A binder at this site on the DUF559 domain-containing protein from Curtobacterium faced a mixed chemical problem. It had to cover nonpolar leucine, valine, isoleucine and tryptophan side chains while accommodating the glutamates, arginines and loop backbone among them, groups that are costly to bury without a polar partner. All structures and binding outcomes described here were computed, not measured.

Target sequence: MLLPGQFVSHTTAVELWELPLPRAFEDGPIHISSRRPAAQPRRTGVVGHHVDPRHAVVADRWGVPASTPAMAWVECGTLLGLDDLVVLGDSIVTESRCRTTIEDLDAALAQRGRCRGARLLRLALTLVRRGAGSPQETRARLRIVRSGLPEPHLQVEILDERGRFVARVDMAYPAERIIIEYEGDHHRTDPHQWALDVRRHRECARLGWTVLRWTRSDLADDADEPVVQLGTLLRGRG

Starting nanobody (VHH) sequence: DVQLQESGGGLVQAGGSLRLSCAASGSILDFVLMGWWRQAPGKEREFVARILGPEIVRLADSVKGRFTISIDSAENTLALQMNRLKPEDTAVYYCFAVNSEEYWGQGTQVTVSS

Co-folded model of the target and the binder:
């Protein structure tokens, strides 16, 4: 049991909530915060924090007191870069277990007040969106926006001529009838899922949609071709 | 004053298995994090495995697929099941546990003969 007034925080709370972290943080120290002044030894396995009681918004996860998802996001403002904060924010506001909205992230940041990382967190907050099913979907969206292209709609339902459900897709431009899907490695190795994907994409094509399927290599820092192709399609349908 | 005591070490032939246990003087469920590190002669301690809360397991790349970490709340122990052991796994294995403080056991020797 942690001491009274202590809780798991920062990247450790993120891990406890089963939220995405960069690989570099997978083996990092355990972050413990305290509402009370306490002398804690500085050890290689533990990073201690003393916090203003107003910053100590604590929930329970499997019997472990921990920062709420929203407050863990704020706490990570000094540890994560912009894109990782957006990935984390998207996951928090999308996962039902977190029960957290974009407005909750805003409120948590405002409650923290002036803090290290506040400017980065505010920038990240402008980019957080509900609906990303994975970190890579967030990264794809950010790549599109940074290329100066219009922001796509997320988790779009595609309907047929009679209004019947065909598919729910990662990202889309409904007016231009363009779909962008991120294809994870699991899709390439699961024959049943692959067959289902082929069928739904074929139906979308019949309905006049262009389906762009992006992979890990399409999101590489120096991979310009996917966003150039998207830009050409958007201008041509305009 | 938390005390951790490892057991289950010994000599085993390559390809064999061992199960290490770590007993705590207090309730093992009072720790946020528990795990195992090891130290071979002349080398620095290296991470082996950890469990955060009851559910979040992390294993070092060198032991994935061979080792399993678990908590036995009925026996009040942390366990490390080690399968398909290699001579490179020879080391002193240390249990560690974290709440507001970091606690270490005294270690148990594992020797894997070729």
């Amino acid at each position: 049991m942690l001491l009274p007034g202590q809780f798991v925080s920062h990247t450790t709370a993120v891990e406890l909530w089963e939220l995405p972290l960069p690989r570099a943080f997978e083996d990092g120290p355990i972050h413990i915060s305290s509402r009370r002044p306490a002398a804690q030894p500085r050890r290689t396995g533990v990073v201690g924090h003393h916090v203003d009681p107003r910053h100590a918004v604590v929930a329970d996860r499997w019997g472990v007191p921990a920062s709420t998802p929203a407050m863990a996001w704020v706490e990570c403002g000094t540890l994560l870069g912009l894109d990782d904060l957006v990935v984390l924010g998207d996951s928090i506001v999308t996962e039902s277990r977190c029960r957290t909205t974009i407005e909750d992230l805003d409120a948590a940041l405002a409650q923290r007040g002036r803090c290290r990382g506040a400017r980065l967190l505010r920038l990240a907050l402008t980019l957080v969106r509900r609906g990303a099913g994975s970190p890579q979907e967030t990264r794809a969206r950010l790549r599109i926006v940074r290329s100066g292209l219009p922001e796509p709609h997320l988790q779009v339902e595609i309907l047929d001529e009679r209004g019947r459900f065909v598919a729910r897709v990662d990202m889309a431009y409904p007016a231009e009838r363009i779909i962008i899907e991120y294809e994870g490695d699991h899709h390439r190795t699961d024959p049943h899922q692959w067959a289902l994907d082929v069928r739904r994409h074929r139906e979308c094509a019949r309905l006049g949609w262009t389906v762009l399927r992006w992979t890990r290599s399409d999101l590489a820092d120096d991979a310009d071709e996917p966003v150039v192709q998207l830009g050409t399609l958007l201008r041509g349908r305009g | 004053d938390v005390q951790l005591q490892e057991s289950g070490g010994g000599l085993v032939q390559a390809g064999g298995s061992l199960r290490l246990s770590c007993a705590a003087s207090g309730s093992i469920l009072d720790f946020v994090l528990m795990g195992w590190w090891r130290q071979a002669p002349g080398k620095e301690r290296e991470f082996v495995a950890r469990i955060l809360g009851p559910e979040i397991v992390r294993l070092a790349d060198s032991v994935k697929g061979r080792f399993t970490i678990s908590i036995d709340s009925a026996e009040n122990t942390l366990a490390l099941q080690m399968n398909r052991l290699k001579p490179e796994d020879t080391a002193v294995y240390y249990c560690f546990a974290v709440n507001s403080e970091e606690y270490w056991g005294q270690g148990t020797q594992v020797t894997v003969s070729s």

Residues were numbered sequentially along each chain, not by an antibody scheme. In the starting model, the binder's CDR2 lay against target Thr12, Glu15, Leu16, Glu18 and Trp62, and binder Arg50 and Arg58 formed salt bridges with target Glu15. CDR1 met target Met1, Leu2 and Ile30, while CDR3 reached the target's N-terminus and its Arg43 to Val46 stretch. Each candidate was made from, and compared with, the best design so far, called the reference. All replacements were in the binder.

The candidate p.Ile56Val ranked better than the starting design. In CDR2, isoleucine had rested against target Glu15, Glu18 and Trp62, and valine kept these partners while adding target Leu16. The shorter side chain, still branched at its β-carbon, may have settled more easily against the target helix. This candidate became the reference.

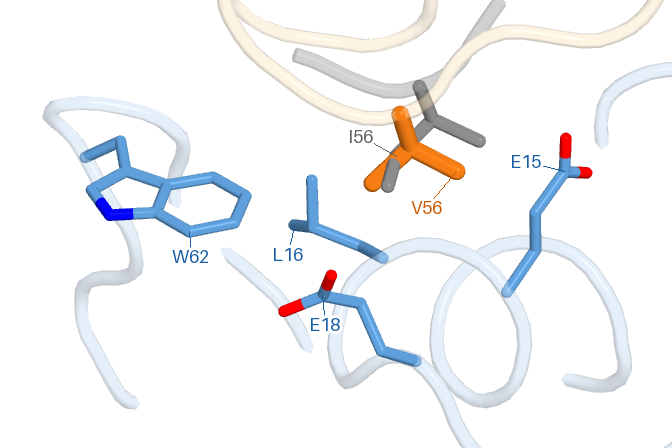
The p.Ile56Val site, with the old side chain in gray, the new one in orange, and target Glu15, Leu16, Glu18 and Trp62 in blue. Dashes in these pictures mark polar contacts in a single prediction; the text follows the consensus of the predictions, so the two can differ.

With p.Glu102Arg, predicted binding was reduced. The CDR3 glutamate lay against target Thr44 in the reference, whereas arginine only grazed that residue and target Arg43. A positive charge was plausibly unwelcome beside this arginine-bearing loop, and the glutamate stayed.

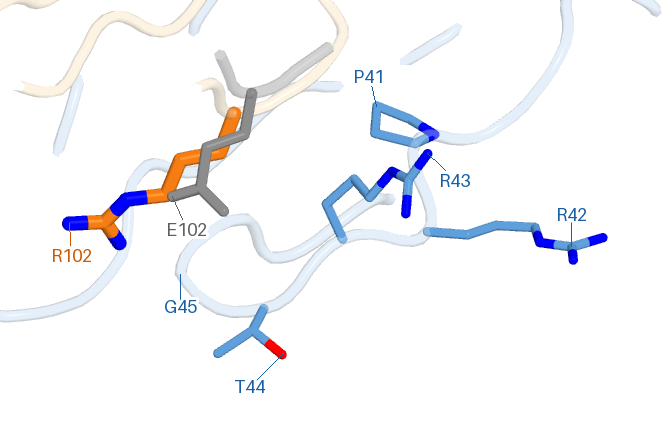
The p.Glu102Arg replacement beside target Pro41, Arg42, Arg43, Thr44 and Gly45.

Predicted binding was essentially unchanged by p.Glu101Gln. This CDR3 glutamate had no consistent partner on the target, while the neutral glutamine leaned on target Arg42. The added contact brought no evident benefit, and the replacement was not kept.

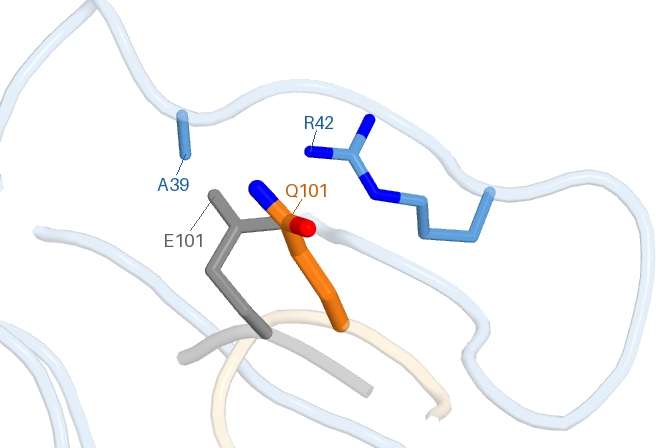
The p.Glu101Gln replacement with target Ala39 and Arg42.

The CDR2 replacement p.Gly53Ile ranked far worse. Glycine had just brushed target Val64, and isoleucine made only glancing contact with target Leu16 and Val64. Binder Val32 gained target Val8, but binder Leu52 lost target Thr12, and binder Arg58 lost its hydrogen bond to the backbone of target Glu26. A bulky residue in place of flexible glycine may have displaced the loop. The reference stood.

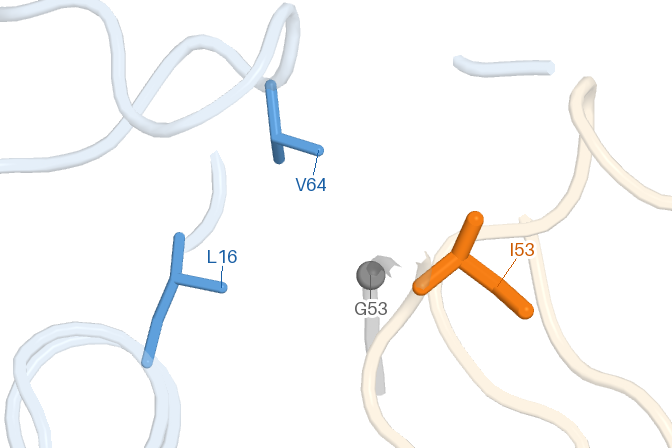
The p.Gly53Ile replacement near target Leu16 and Val64.

In CDR1, p.Val32Leu ranked about level with the reference. Valine had touched target Leu2, and the longer leucine met target Val8 and Val64 instead. Meanwhile, binder Arg58 lost its hydrogen bond to the target Glu26 backbone, and binder Ser100 lost target Leu3. Gains and losses apparently offset each other, and valine was retained.

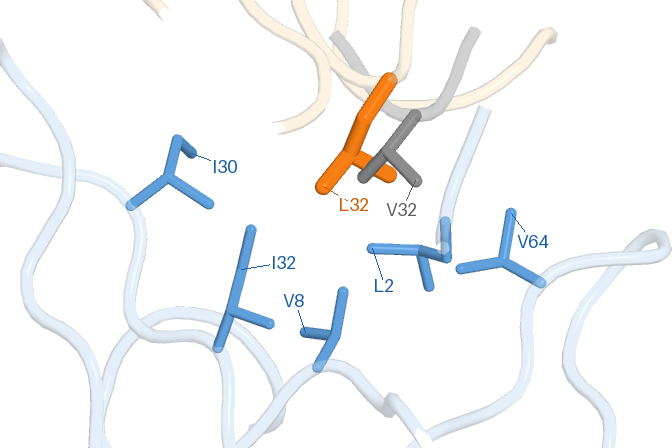
The p.Val32Leu replacement among target Leu2, Val8, Ile30, Ile32 and Val64.

Predicted binding was reduced for p.Leu33Phe, also in CDR1. Both side chains sat against target Ile30, so the aromatic ring found no new partner, although binder Val98 gained contact with target Val46. The ring may have been too bulky for this spot, and it was not carried forward.

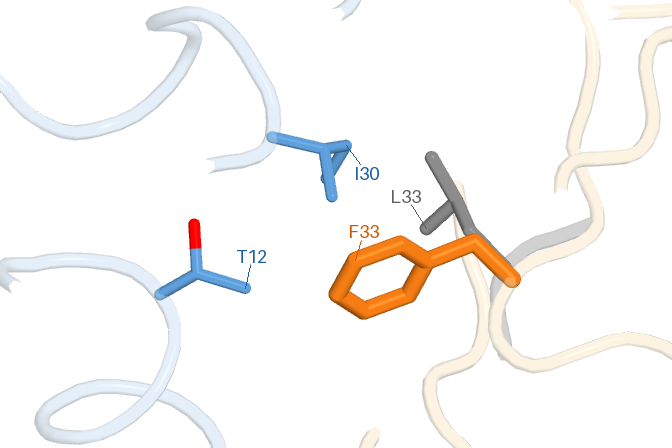
The p.Leu33Phe replacement with target Thr12 and Ile30.

The candidate p.Ser100Thr left predicted binding about the same. The CDR3 serine had rested on target Leu3, while threonine skimmed target Gln6, Ile32, Pro41 and Val46. The extra methyl group seemed to trade a definite contact for marginal ones, and serine remained.

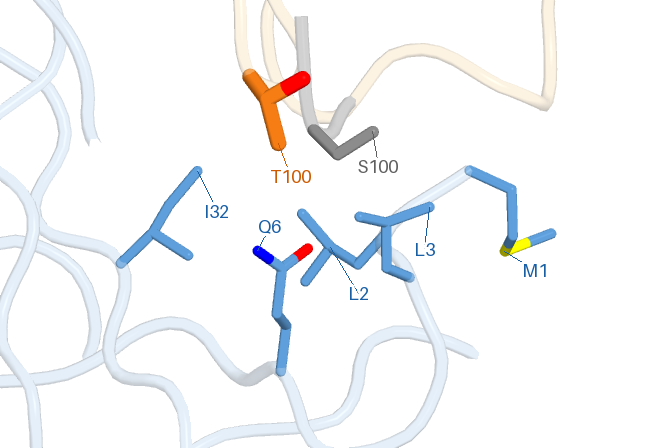
The p.Ser100Thr replacement with target Met1, Leu2, Leu3, Gln6 and Ile32.

With p.Val56Pro, predicted binding was greatly reduced. Proline preserved valine's contacts with target Leu16, Glu18 and Trp62 but lost target Glu15. That loss alone seemed small for so large an effect. Proline also restricts the backbone and lacks an amide hydrogen, so it may have strained CDR2 in a way that valine and isoleucine did not. Valine was kept.

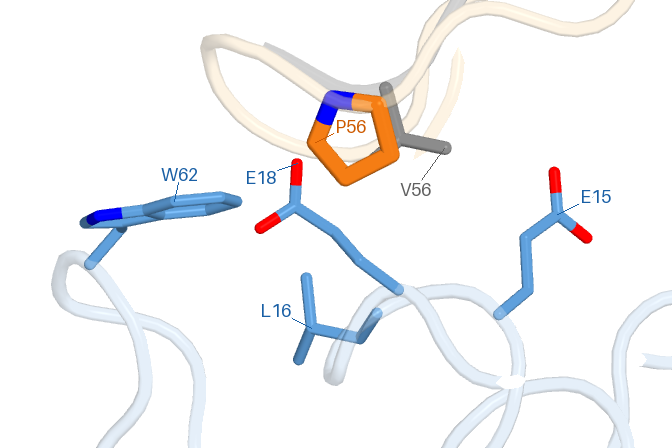
The p.Val56Pro replacement beside target Glu15, Leu16, Glu18 and Trp62.

Predicted binding was improved for p.Leu33Ala. Alanine still touched target Ile30, as leucine had, and new contacts appeared elsewhere: binder Val32 with target Val8, binder Arg50 with target Ile30, and binder Val98 with target Val46. The Val98 contact had also appeared with phenylalanine, so it could hardly explain the gain alone. The order of alanine over leucine over phenylalanine suggested that less bulk let the surrounding residues fit better. The new reference carried p.Leu33Ala + p.Ile56Val.

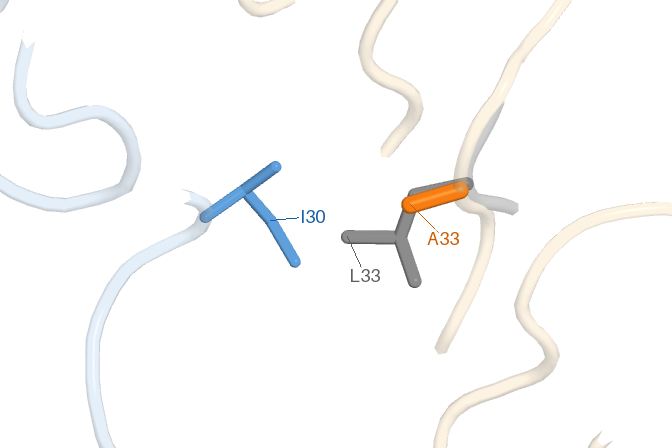
The p.Leu33Ala replacement next to target Ile30.

The pair p.Gly53Ile + p.Asn99Leu ranked far worse. Isoleucine again only brushed target Leu16 and Val64, and in CDR3 leucine lay on target Met1 just as asparagine had. Binder Arg58 gained a hydrogen bond to the backbone of target Phe25, but binder Val32 lost target Val64, and binder Val56 lost target Glu15 and Leu16. Its earlier result made p.Gly53Ile the likely cause, leaving the effect of p.Asn99Leu unresolved. Neither was adopted.

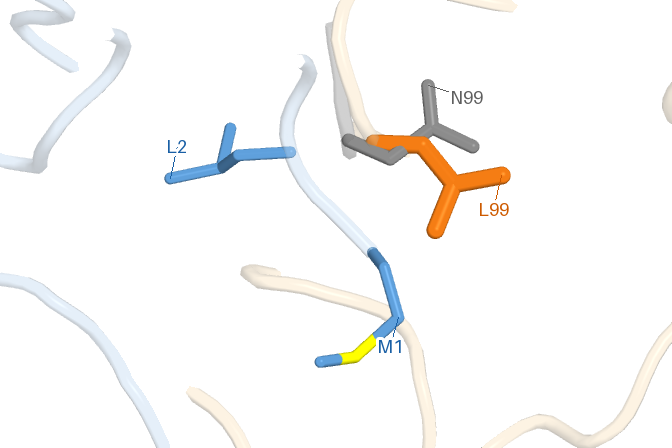
The p.Asn99Leu replacement with target Met1 and Leu2.

The pair p.Pro54Gly + p.Glu102Met ranked better. In CDR2, proline had leaned on target Trp62, whereas glycine had no lasting target contact. In CDR3, methionine stayed against target Gly45 and Val46 but gave up the hydrogen bonds that glutamate made to their backbone in the reference. Binder Leu52 also lost target Thr12. These losses did not explain the improvement. A more flexible CDR2 or the removal of a partly buried charge might have helped, but neither replacement was tested alone. Both entered the reference.

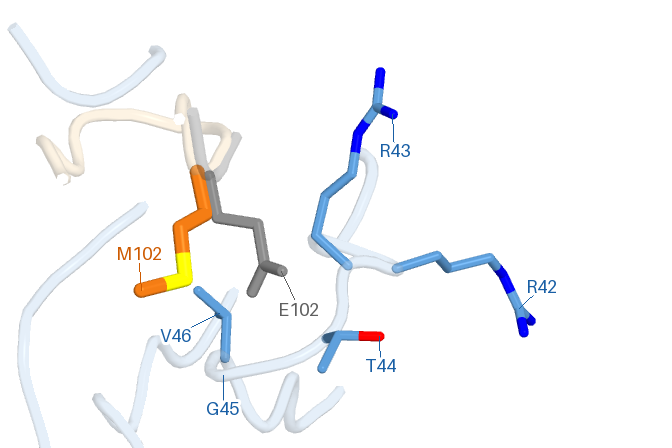
The p.Glu102Met replacement beside target Arg42, Arg43, Thr44, Gly45 and Val46.

On this background, p.Gly53Ile sharply reduced predicted binding. Glycine had lightly touched target Leu16, Trp62 and Val64, and isoleucine now made a definite contact with target Val64. Binder Val56 gained target Trp62 but lost target Leu16. Even with a glycine next door, the loop apparently could not absorb the branched side chain without disturbing its fit to the helix. The candidate was dropped.

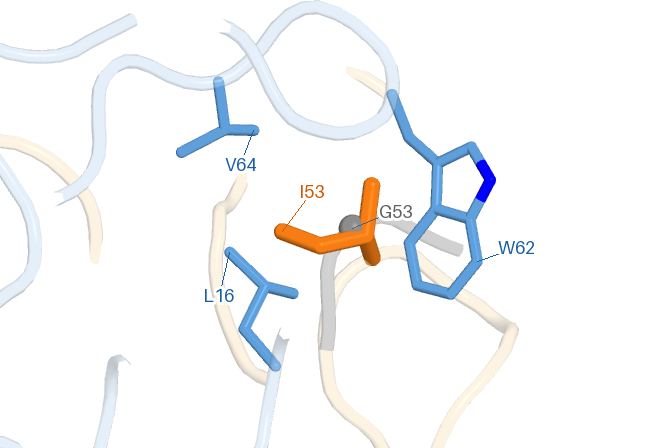
The p.Gly53Ile replacement with target Leu16, Trp62 and Val64.

No appreciable change in rank followed p.Met102Gln. Glutamine lay against target Gly45 and Val46 just as methionine did, suggesting that a long, uncharged side chain could serve here whether polar or not. Methionine stayed in the reference.

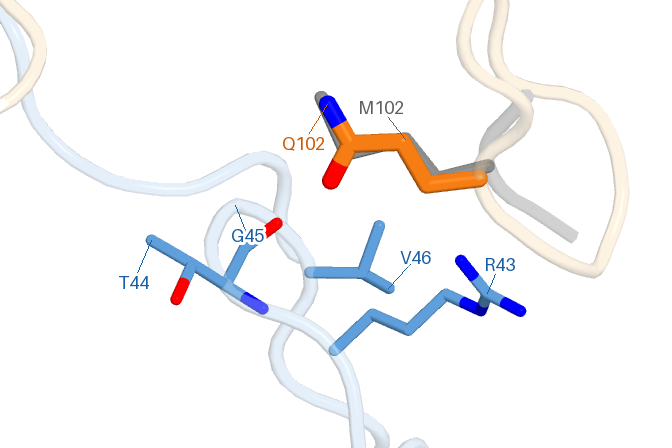
The p.Met102Gln replacement beside target Arg43, Thr44, Gly45 and Val46.

The CDR2 candidate p.Leu52Ile + p.Gly53Ala ranked worse. Isoleucine kept leucine's contacts with target Glu15 and Leu16, while alanine sat against target Val64, which glycine had only grazed along with target Leu16 and Trp62. The contacts offered no clear explanation. A preference for glycine at binder position 53 would fit every candidate that changed it, but the altered branching at position 52 could also have contributed. Neither replacement was kept.

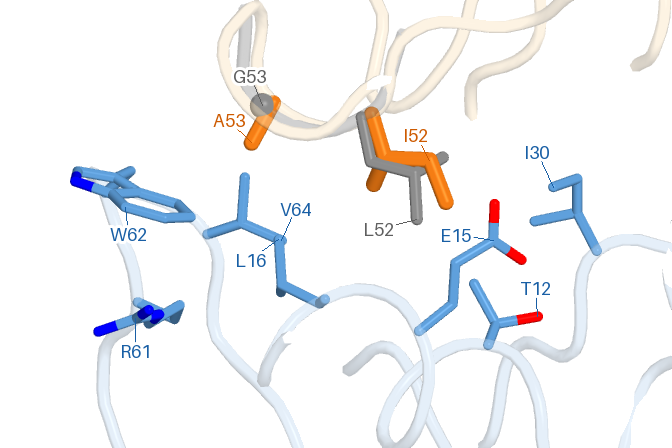
The p.Leu52Ile + p.Gly53Ala replacements among target Thr12, Glu15, Leu16, Ile30, Arg61, Trp62 and Val64.

The best design overall was p.Leu33Ala + p.Pro54Gly + p.Ile56Val + p.Glu102Met. It ranked far better than the starting nanobody, and its interface was predicted with confidence.

Final sequence: DVQLQESGGGLVQAGGSLRLSCAASGSILDFVAMGWWRQAPGKEREFVARILGGEVVRLADSVKGRFTISIDSAENTLALQMNRLKPEDTAVYYCFAVNSEMYWGQGTQVTVSS

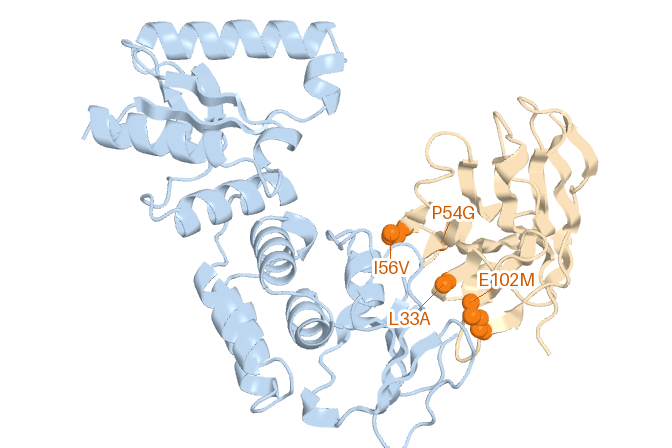
The whole final complex, with the target in pale blue, the binder in pale orange, and side chains that differ from the start as orange spheres.

For this target, the predictions favored a binder that combined compact nonpolar side chains with polar anchors. In the final model, binder Arg50 formed a salt bridge with target Glu15, and binder Arg50 and Arg58 hydrogen-bonded to the backbone of target Gly28 and Glu26, respectively. Binder Asp30 paired backbone to backbone with target Met1, and binder Val98 covered target Ile30 and Val46. From the binder's framework, Phe47 met target Asp27, and Asp61 formed a salt bridge with target Arg23, though close to the like charge of target Glu26. None of these binder positions was varied, so their roles rested on the model alone.

Among the binder positions tested, the predictions favored a small alanine at 33 against target Ile30, valine at 56 alongside the native Leu52 on the target helix, and glycine at 53. Glycine at 54 and methionine at 102 were favored as a pair, with glutamine about as good at 102, while conservative replacements at 32, 100 and 101 made little difference. The predictions argued against an aromatic ring at 33, arginine at 102 and, most strongly, isoleucine at 53 or proline at 56.